The target is a protein from a toxin-antitoxin system of the Mycobacteriaceae. Its binding site is mostly helical, with a few loop residues, and mixes hydrophobic side chains with charged and polar ones. The binder is a helical minibinder of 91 residues.

Target sequence: MPQPHKGDRHKIPVRPVDRVYRKLEEMRIEAGVSSMSQYMSDVLAIWAGMPELARELNQEVLQISA

Starting binder: SKKEAALMERLADRIEDIIRNGSPDEPEATANRIISLFKKYGVSADNVLMLGMYAAANYGEFFGSRVSADAMRIFRRTLFEYYASVAAREQ

The predicted pose of the binder on its target:
């Protein structure tokens, strides 16, 4: 039985921020960035219009992947 | 704390609902509805950043090929400008 959205919110307790963290972790892994700290820093740099400060995240990947 | 964590969970639910009822062609309007949610609950700059990244991921995934790269840029930029304003007020 699928778990994500289909009415299964009550079956397995999720730590209150786990799903936000898990989603960002999925994005980090897909982008190939080595840590969450680096991912959030690189995203912030790109969002601020300073993509040259991003060490591991490619602006093109962020624009396409979200 | 348990209260903060519960709020984050509710905000994540509300963000998903806003996105589902939004439009891939109206990134600024959709982002502004999320910003209004953040304002209503007095969300801290750190949480605005985390939830904003969450919102951007969900916006892109929910609409898939219907959302353009330009729309994604506008969505993220709108959220970033709000984040920056909150961060400046906090220091």
């Amino acid at each position: 039985m699928p778990q994500p959205h289909k009415g299964d919110r009550h079956k397995i307790p999720v730590r209150p921020v786990d799903r936000v963290y898990r989603k960002l972790e999925e994005m980090r892994i897909e982008a190939g960035v080595s840590s969450m700290s680096q991912y959030m820093s690189d995203v912030l740099a790109i969002w601020a219009g300073m993509p040259e400060l991003a060490r591991e995240l490619n602006q093109e990947v962020l624009q396409i992947s979200a | 704390s348990k209260k903060e964590a519960a709020l984050m969970e509710r905000l994540a639910d509300r963000i998903e609902d806003i996105i589902r009822n939004g439009s891939p062609d109206e990134p600024e309007a959709t982002a502004n509805r999320i910003i209004s949610l953040f304002k209503k609950y007095g969300v801290s700059a750190d949480n605005v950043l985390m939830l904003g990244m969450y919102a951007a991921a969900n916006y892109g995934e929910f609409f898939g090929s219907r959302v353009s790269a330009d729309a994604m840029r506008i969505f993220r930029r709108t959220l970033f400008e709000y984040y920056a304003s909150v961060a400046a007020r906090e220091q």

Nothing here is measured in a laboratory: every structure and every outcome is a computed prediction. Each candidate makes one or more swaps in the best binder so far, called the incumbent, and is judged against it.

## Candidate 1: Y54V

The binder's Tyr54, on helix 3, hydrogen-bonds to target Arg19 and rests against Val20 and Lys23. In terms of predicted binding, Y54V is a step backward from the incumbent. No reliable pose emerges; valine probably lacks the reach for these contacts, and it has no hydroxyl.

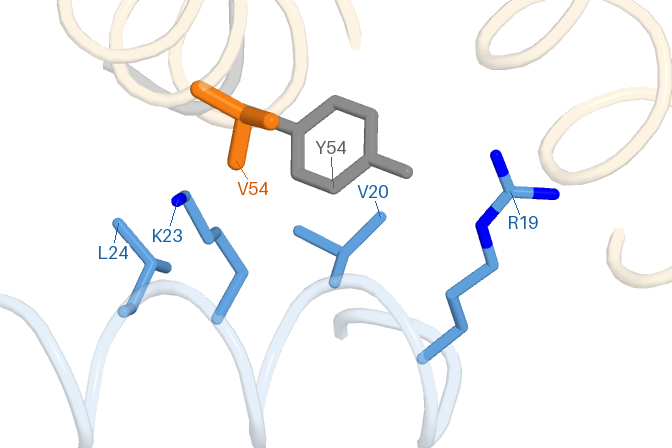
Y54V beside target Arg19, Val20, Lys23 and Leu24, with the old side chain gray, the new one orange and target residues blue. These views use one predicted model apiece and draw its polar contacts as dashes; a bond that most other predictions lack is treated as absent in the text.

## Candidate 2: R76A

On binder helix 4, Arg76 touches target Trp47, Leu62 and Gln63 and hydrogen-bonds to the Leu62 backbone. R76A shortens it, and what follows for computed binding is no net effect. Alanine still meets Trp47, while contacts elsewhere come and go. The long side chain appears dispensable here, but the incumbent stays.

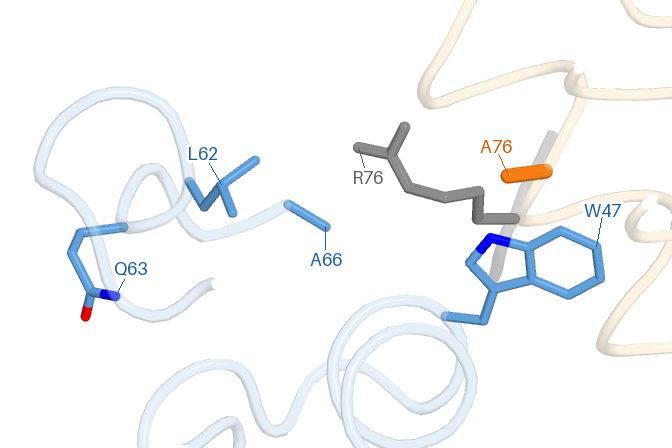
R76A with target Trp47, Leu62, Gln63 and Ala66.

## Candidate 3: F80M

Phe80, on binder helix 4, sits against target Leu44, Trp47 and Ala48. The prediction for F80M against this target is unfavorable. The binder cannot be placed with confidence, perhaps because flexible methionine fits this hydrophobic patch less well than a more rigid side chain.

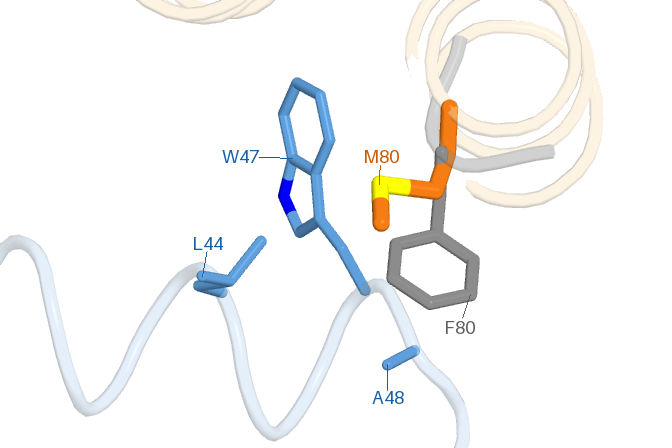
F80M with target Leu44, Trp47 and Ala48.

## Candidate 4: A56Y

Ala56, on binder helix 3, lies against target Trp47. Given A56Y, the model expects diminished binding. The pose becomes uncertain, and a plausible reading is that tyrosine is too large for the space beside the tryptophan.

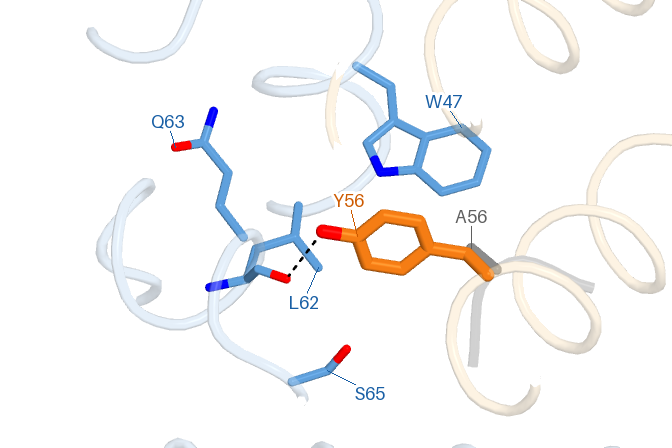
A56Y with target Trp47, Leu62, Gln63 and Ser65.

## Candidate 5: R20A, G60R, L79V

In the binder, Arg20 on helix 1 has no stable target contact, Gly60 on helix 3 grazes target Ala66, and Leu79 on helix 4 just reaches target Trp47. For the variant with R20A, G60R and L79V, predicted binding strength grows, and all three swaps carry forward.

Arg60 hydrogen-bonds to the target backbone at Ile64 and Ser65, Val79 settles against Trp47, and Ala20 stays out of contact. Elsewhere, binder Met8 shifts from target Val17 to Val20, and binder Glu9 approaches the like-charged target Asp18. The new hydrogen bonds or closer packing could explain the gain, but no swap is isolated.

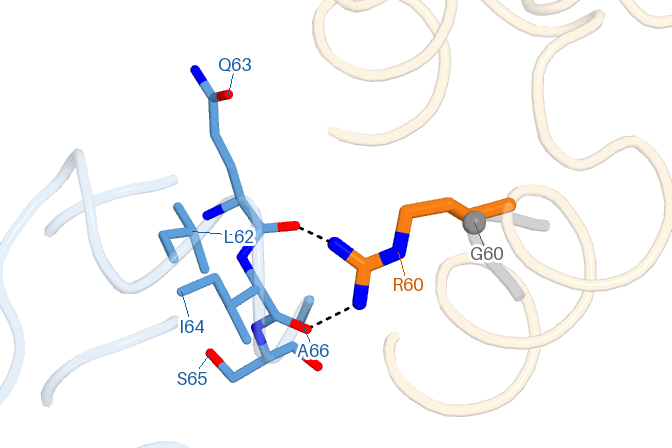
G60R with the target stretch from Leu62 to Ala66.

## Candidate 6: L49Q

Leu49, on binder helix 3, nestles against target Met40 and Leu44. In this computational screen, L49Q is predicted to weaken binding greatly. No dependable pose remains, probably because a polar amide is costly to bury between hydrophobic residues.

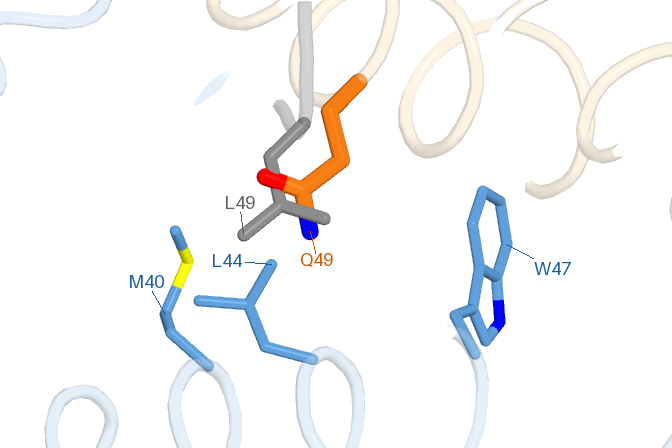
L49Q with target Met40, Leu44 and Trp47.

## Candidate 7: M50L, Y54F, A56L

These swaps all fall on binder helix 3. Met50 touches target Tyr21, Leu24 and Met40; Tyr54 engages target Arg19, Val20 and Lys23; and Ala56 meets target Trp47. In modelled binding, the trio is a long step backward from the incumbent. The complex is unresolved, leaving altered packing, the missing hydroxyl and crowding at Trp47 all as possible causes.

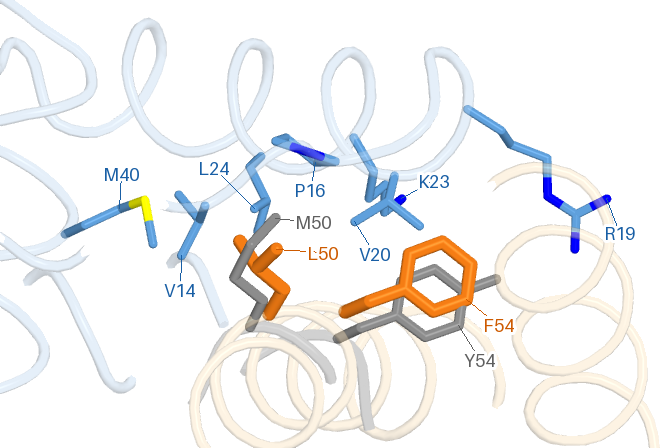
M50L and Y54F with target residues including Arg19, Val20, Lys23, Leu24 and Met40.

## Candidate 8: D13N, R60A, Y83I

Asp13, on binder helix 1, forms a salt bridge with target Arg19. Binder Arg60 bonds to the target backbone at Ile64 and Ser65, and Tyr83 on helix 4 leans on target Leu44. The binder takes all three swaps, and severe impairment of binding is predicted to follow. There is no trustworthy pose. Each swap could disturb an existing contact, so the blame cannot be divided.

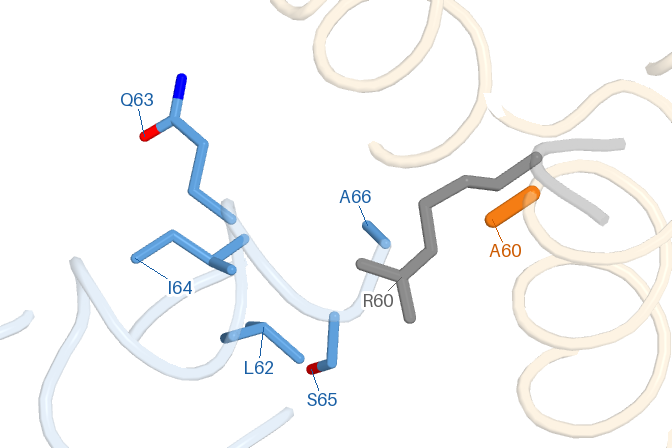
R60A with the target stretch from Leu62 to Ala66.

## Candidate 9: D13Y

Here binder Asp13, which pairs with target Arg19, changes alone. The computed verdict on D13Y is strongly unfavorable. The binder finds no settled position, which may reflect the lost negative charge, the added bulk or both.

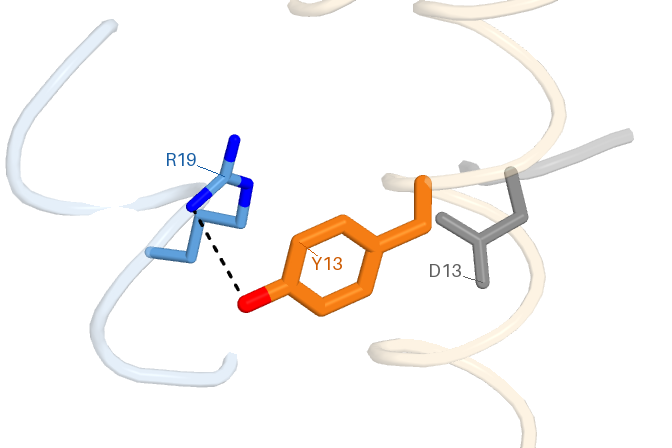
D13Y with target Arg19.

## Candidate 10: A12L, E16Q, V79I

On binder helix 1, Ala12 brushes target Arg19 and Val20, and Glu16 forms a salt bridge with Arg19. Val79, on helix 4, contacts target Trp47. Given these three swaps, the model expects sharply diminished binding. It offers no firm pose. Neutralizing Glu16 may loosen the hold on Arg19, though either enlarged side chain could also crowd the interface.

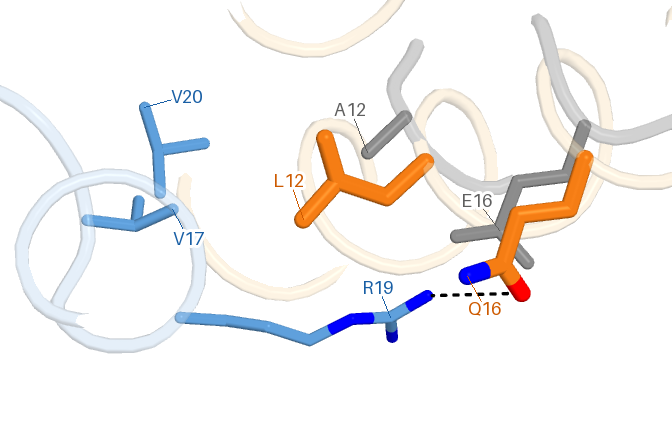
A12L and E16Q with target Val17, Arg19 and Val20.

## Candidate 11: D13E, Y41F, A69D

Binder Asp13 pairs with target Arg19, whereas Tyr41 on helix 2 and Ala69 on helix 4 have no lasting target contact. With all three swapped, expected binding strength shrinks greatly. The pose is unreliable. Glutamate keeps the charge, so its extra length may matter, but the other swaps could instead disturb the binder's own fold.

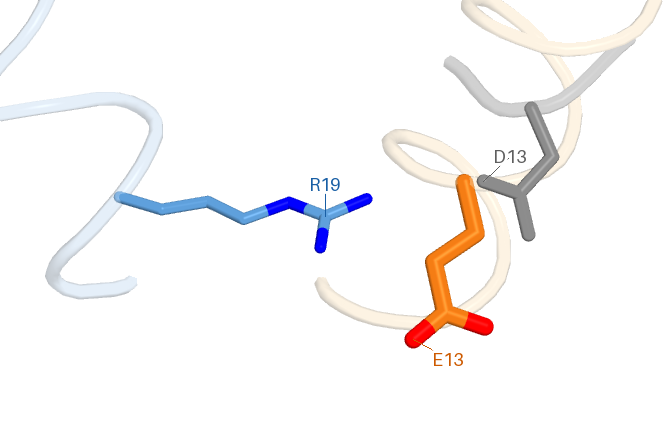
D13E with target Arg19.

## Candidate 12: E9N, Y54A, F80I

Glu9, on binder helix 1, lies against target Asp18 and holds Arg19 through a salt bridge and a backbone hydrogen bond. Binder Tyr54 also bonds to Arg19, while Phe80 covers target Leu44, Trp47 and Ala48. Together, the swaps are predicted to weaken binding severely. No convincing pose results. Removing partners of Arg19 is a likely cause, and the effect of F80I cannot be separated out.

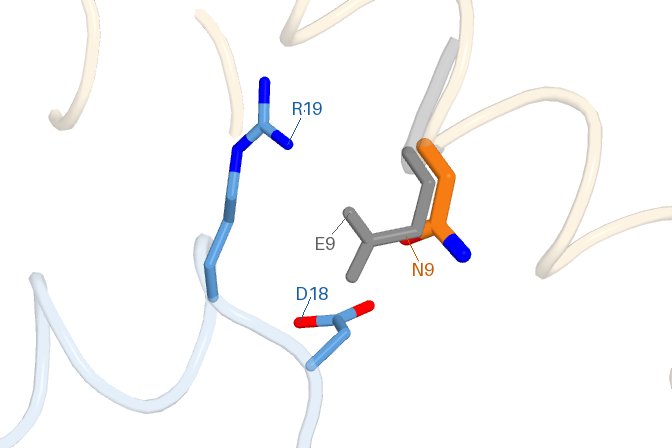
E9N with target Asp18 and Arg19, the variant overlaid on the earlier design's pose.

## Candidate 13: A5E

Ala5, early in binder helix 1, has no consistent target contact in the incumbent. In terms of predicted binding, A5E is an improvement, and it carries forward. Glu5 reaches target Pro16, suggesting that the longer side chain adds packing at the rim. No salt bridge appears for it.

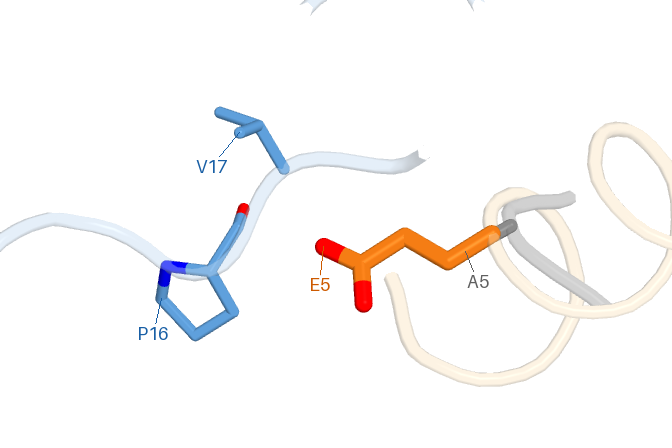
A5E with target Pro16 and Val17.

## Candidate 14: T78E

Thr78, on binder helix 4, makes no persistent contact with the target. T78E adds a negative charge, and what follows for modelled binding is impairment. Glu78 does not engage the target either, so the contacts do not explain the result.

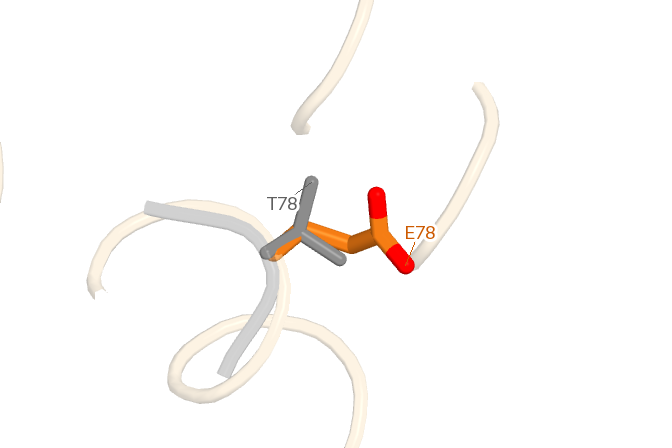
T78E, with no target residue near enough to draw.

## Candidate 15: Y54A

Binder Tyr54 now lies along target Arg19 as well as Val20 and Lys23, keeping its hydrogen bond. On its own, Y54A is computed to be highly unfavorable. The binder loses its defined placement, presumably because a methyl group replaces neither the ring's packing nor the hydroxyl's bond.

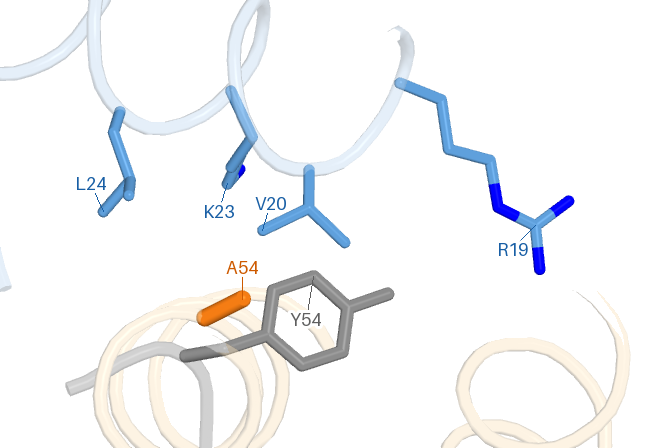
Y54A with target Arg19, Val20, Lys23 and Leu24.

## Candidate 16: Y54L

The same binder tyrosine, set among target Arg19, Val20 and Lys23, becomes leucine. Given Y54L, the model expects much diminished binding. Again the pose is uncertain. Alongside valine and alanine, this suggests that hydrophobicity alone is insufficient and that the site prefers tyrosine's ring, its hydroxyl or both.

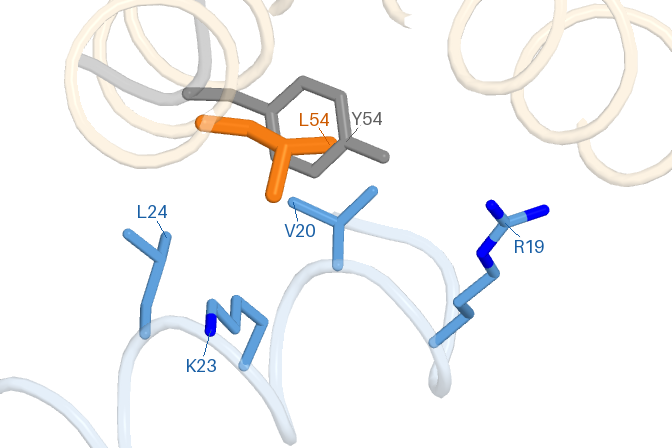
Y54L with target Arg19, Val20, Lys23 and Leu24.

## Candidate 17: E61F

Glu61, on binder helix 3, forms a salt bridge with target Lys23. For the E61F variant, predicted binding strength falls steeply. No clear pose survives, probably because a bulky, uncharged ring cannot replace the pairing with lysine.

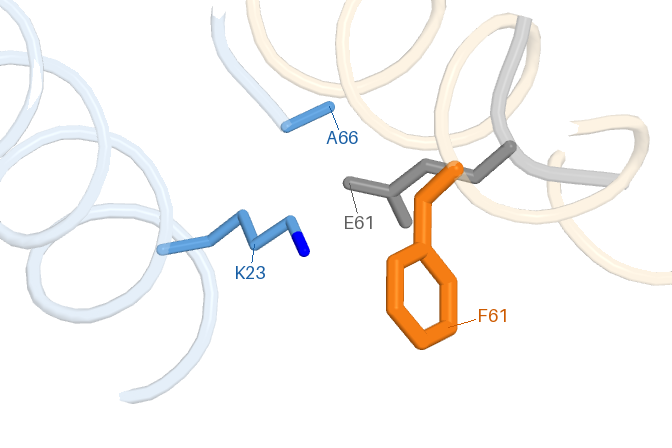
E61F with target Lys23 and Ala66.

## Candidate 18: F80V

Binder Phe80 still rests on target Leu44, Trp47 and Ala48. In this screen, F80V is predicted to strengthen binding greatly, and it is kept. Valine touches the same residues, while binder Ala12 gains contact with target Arg19 and binder Leu49 with target Leu44. A compact, branched side chain may let the binder seat more closely, as the longer, flexible methionine tried on the starting design would not.

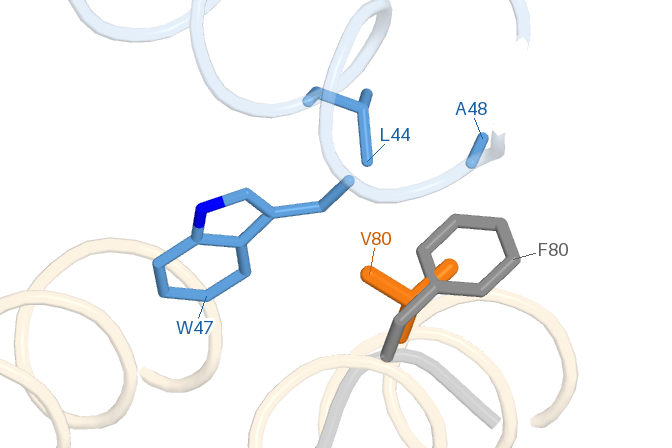
F80V with target Leu44, Trp47 and Ala48.

## What the predictions favor

Candidate 18 is the best design overall. It carries A5E, R20A, G60R, L79V and F80V, and its predicted binding is far better than that of the starting binder.

Final binder: SKKEEALMERLADRIEDIIANGSPDEPEATANRIISLFKKYGVSADNVLMLGMYAAANYREFFGSRVSADAMRIFRRTVVEYYASVAAREQ

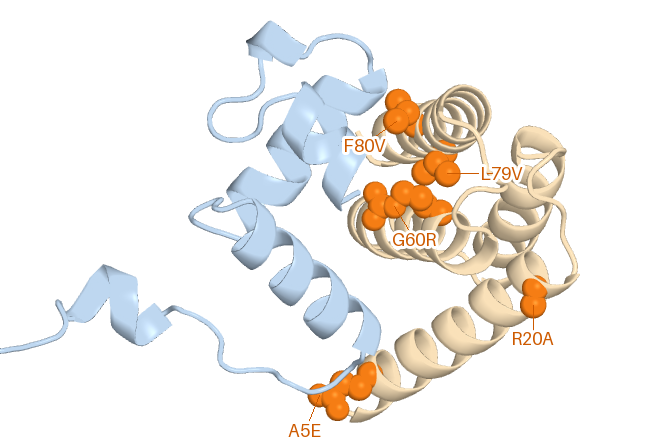
The whole final complex, with the target pale blue, the binder pale orange and side chains that differ from the start as orange spheres.

The predictions favor acidic partners for the target's basic residues: binder Glu9, Asp13 and Glu16 around Arg19, and binder Glu61 opposite Lys23. Single swaps support Asp13 and Glu61, while Glu9 and Glu16 change only in combinations. Binder Tyr54 touches both basic residues, and every variant that replaces it fares worse.

The target's hydrophobic face, including Leu24, Met40, Leu44 and Trp47, favors closely fitting nonpolar side chains. The binder supplies Leu49, Met50, the untested Met53, a small Ala56 and a compact Val80, with Tyr83 also against Leu44.

The rim is less certain. Binder Glu5 and Arg60 each arrive with a predicted gain, yet in the final model Glu5 has no stable contact and Arg60 rests on target Ser65 and Ala66 without its earlier hydrogen bonds. Binder Arg76 tolerates alanine.

The predictions disfavor aromatic rings at binder positions 13, 56 and 61, glutamine at 49, aliphatic side chains at 54, glutamate at 78 and methionine at 80. They favor keeping the salt bridges and Tyr54 intact while presenting small, snug side chains to the target's Trp47.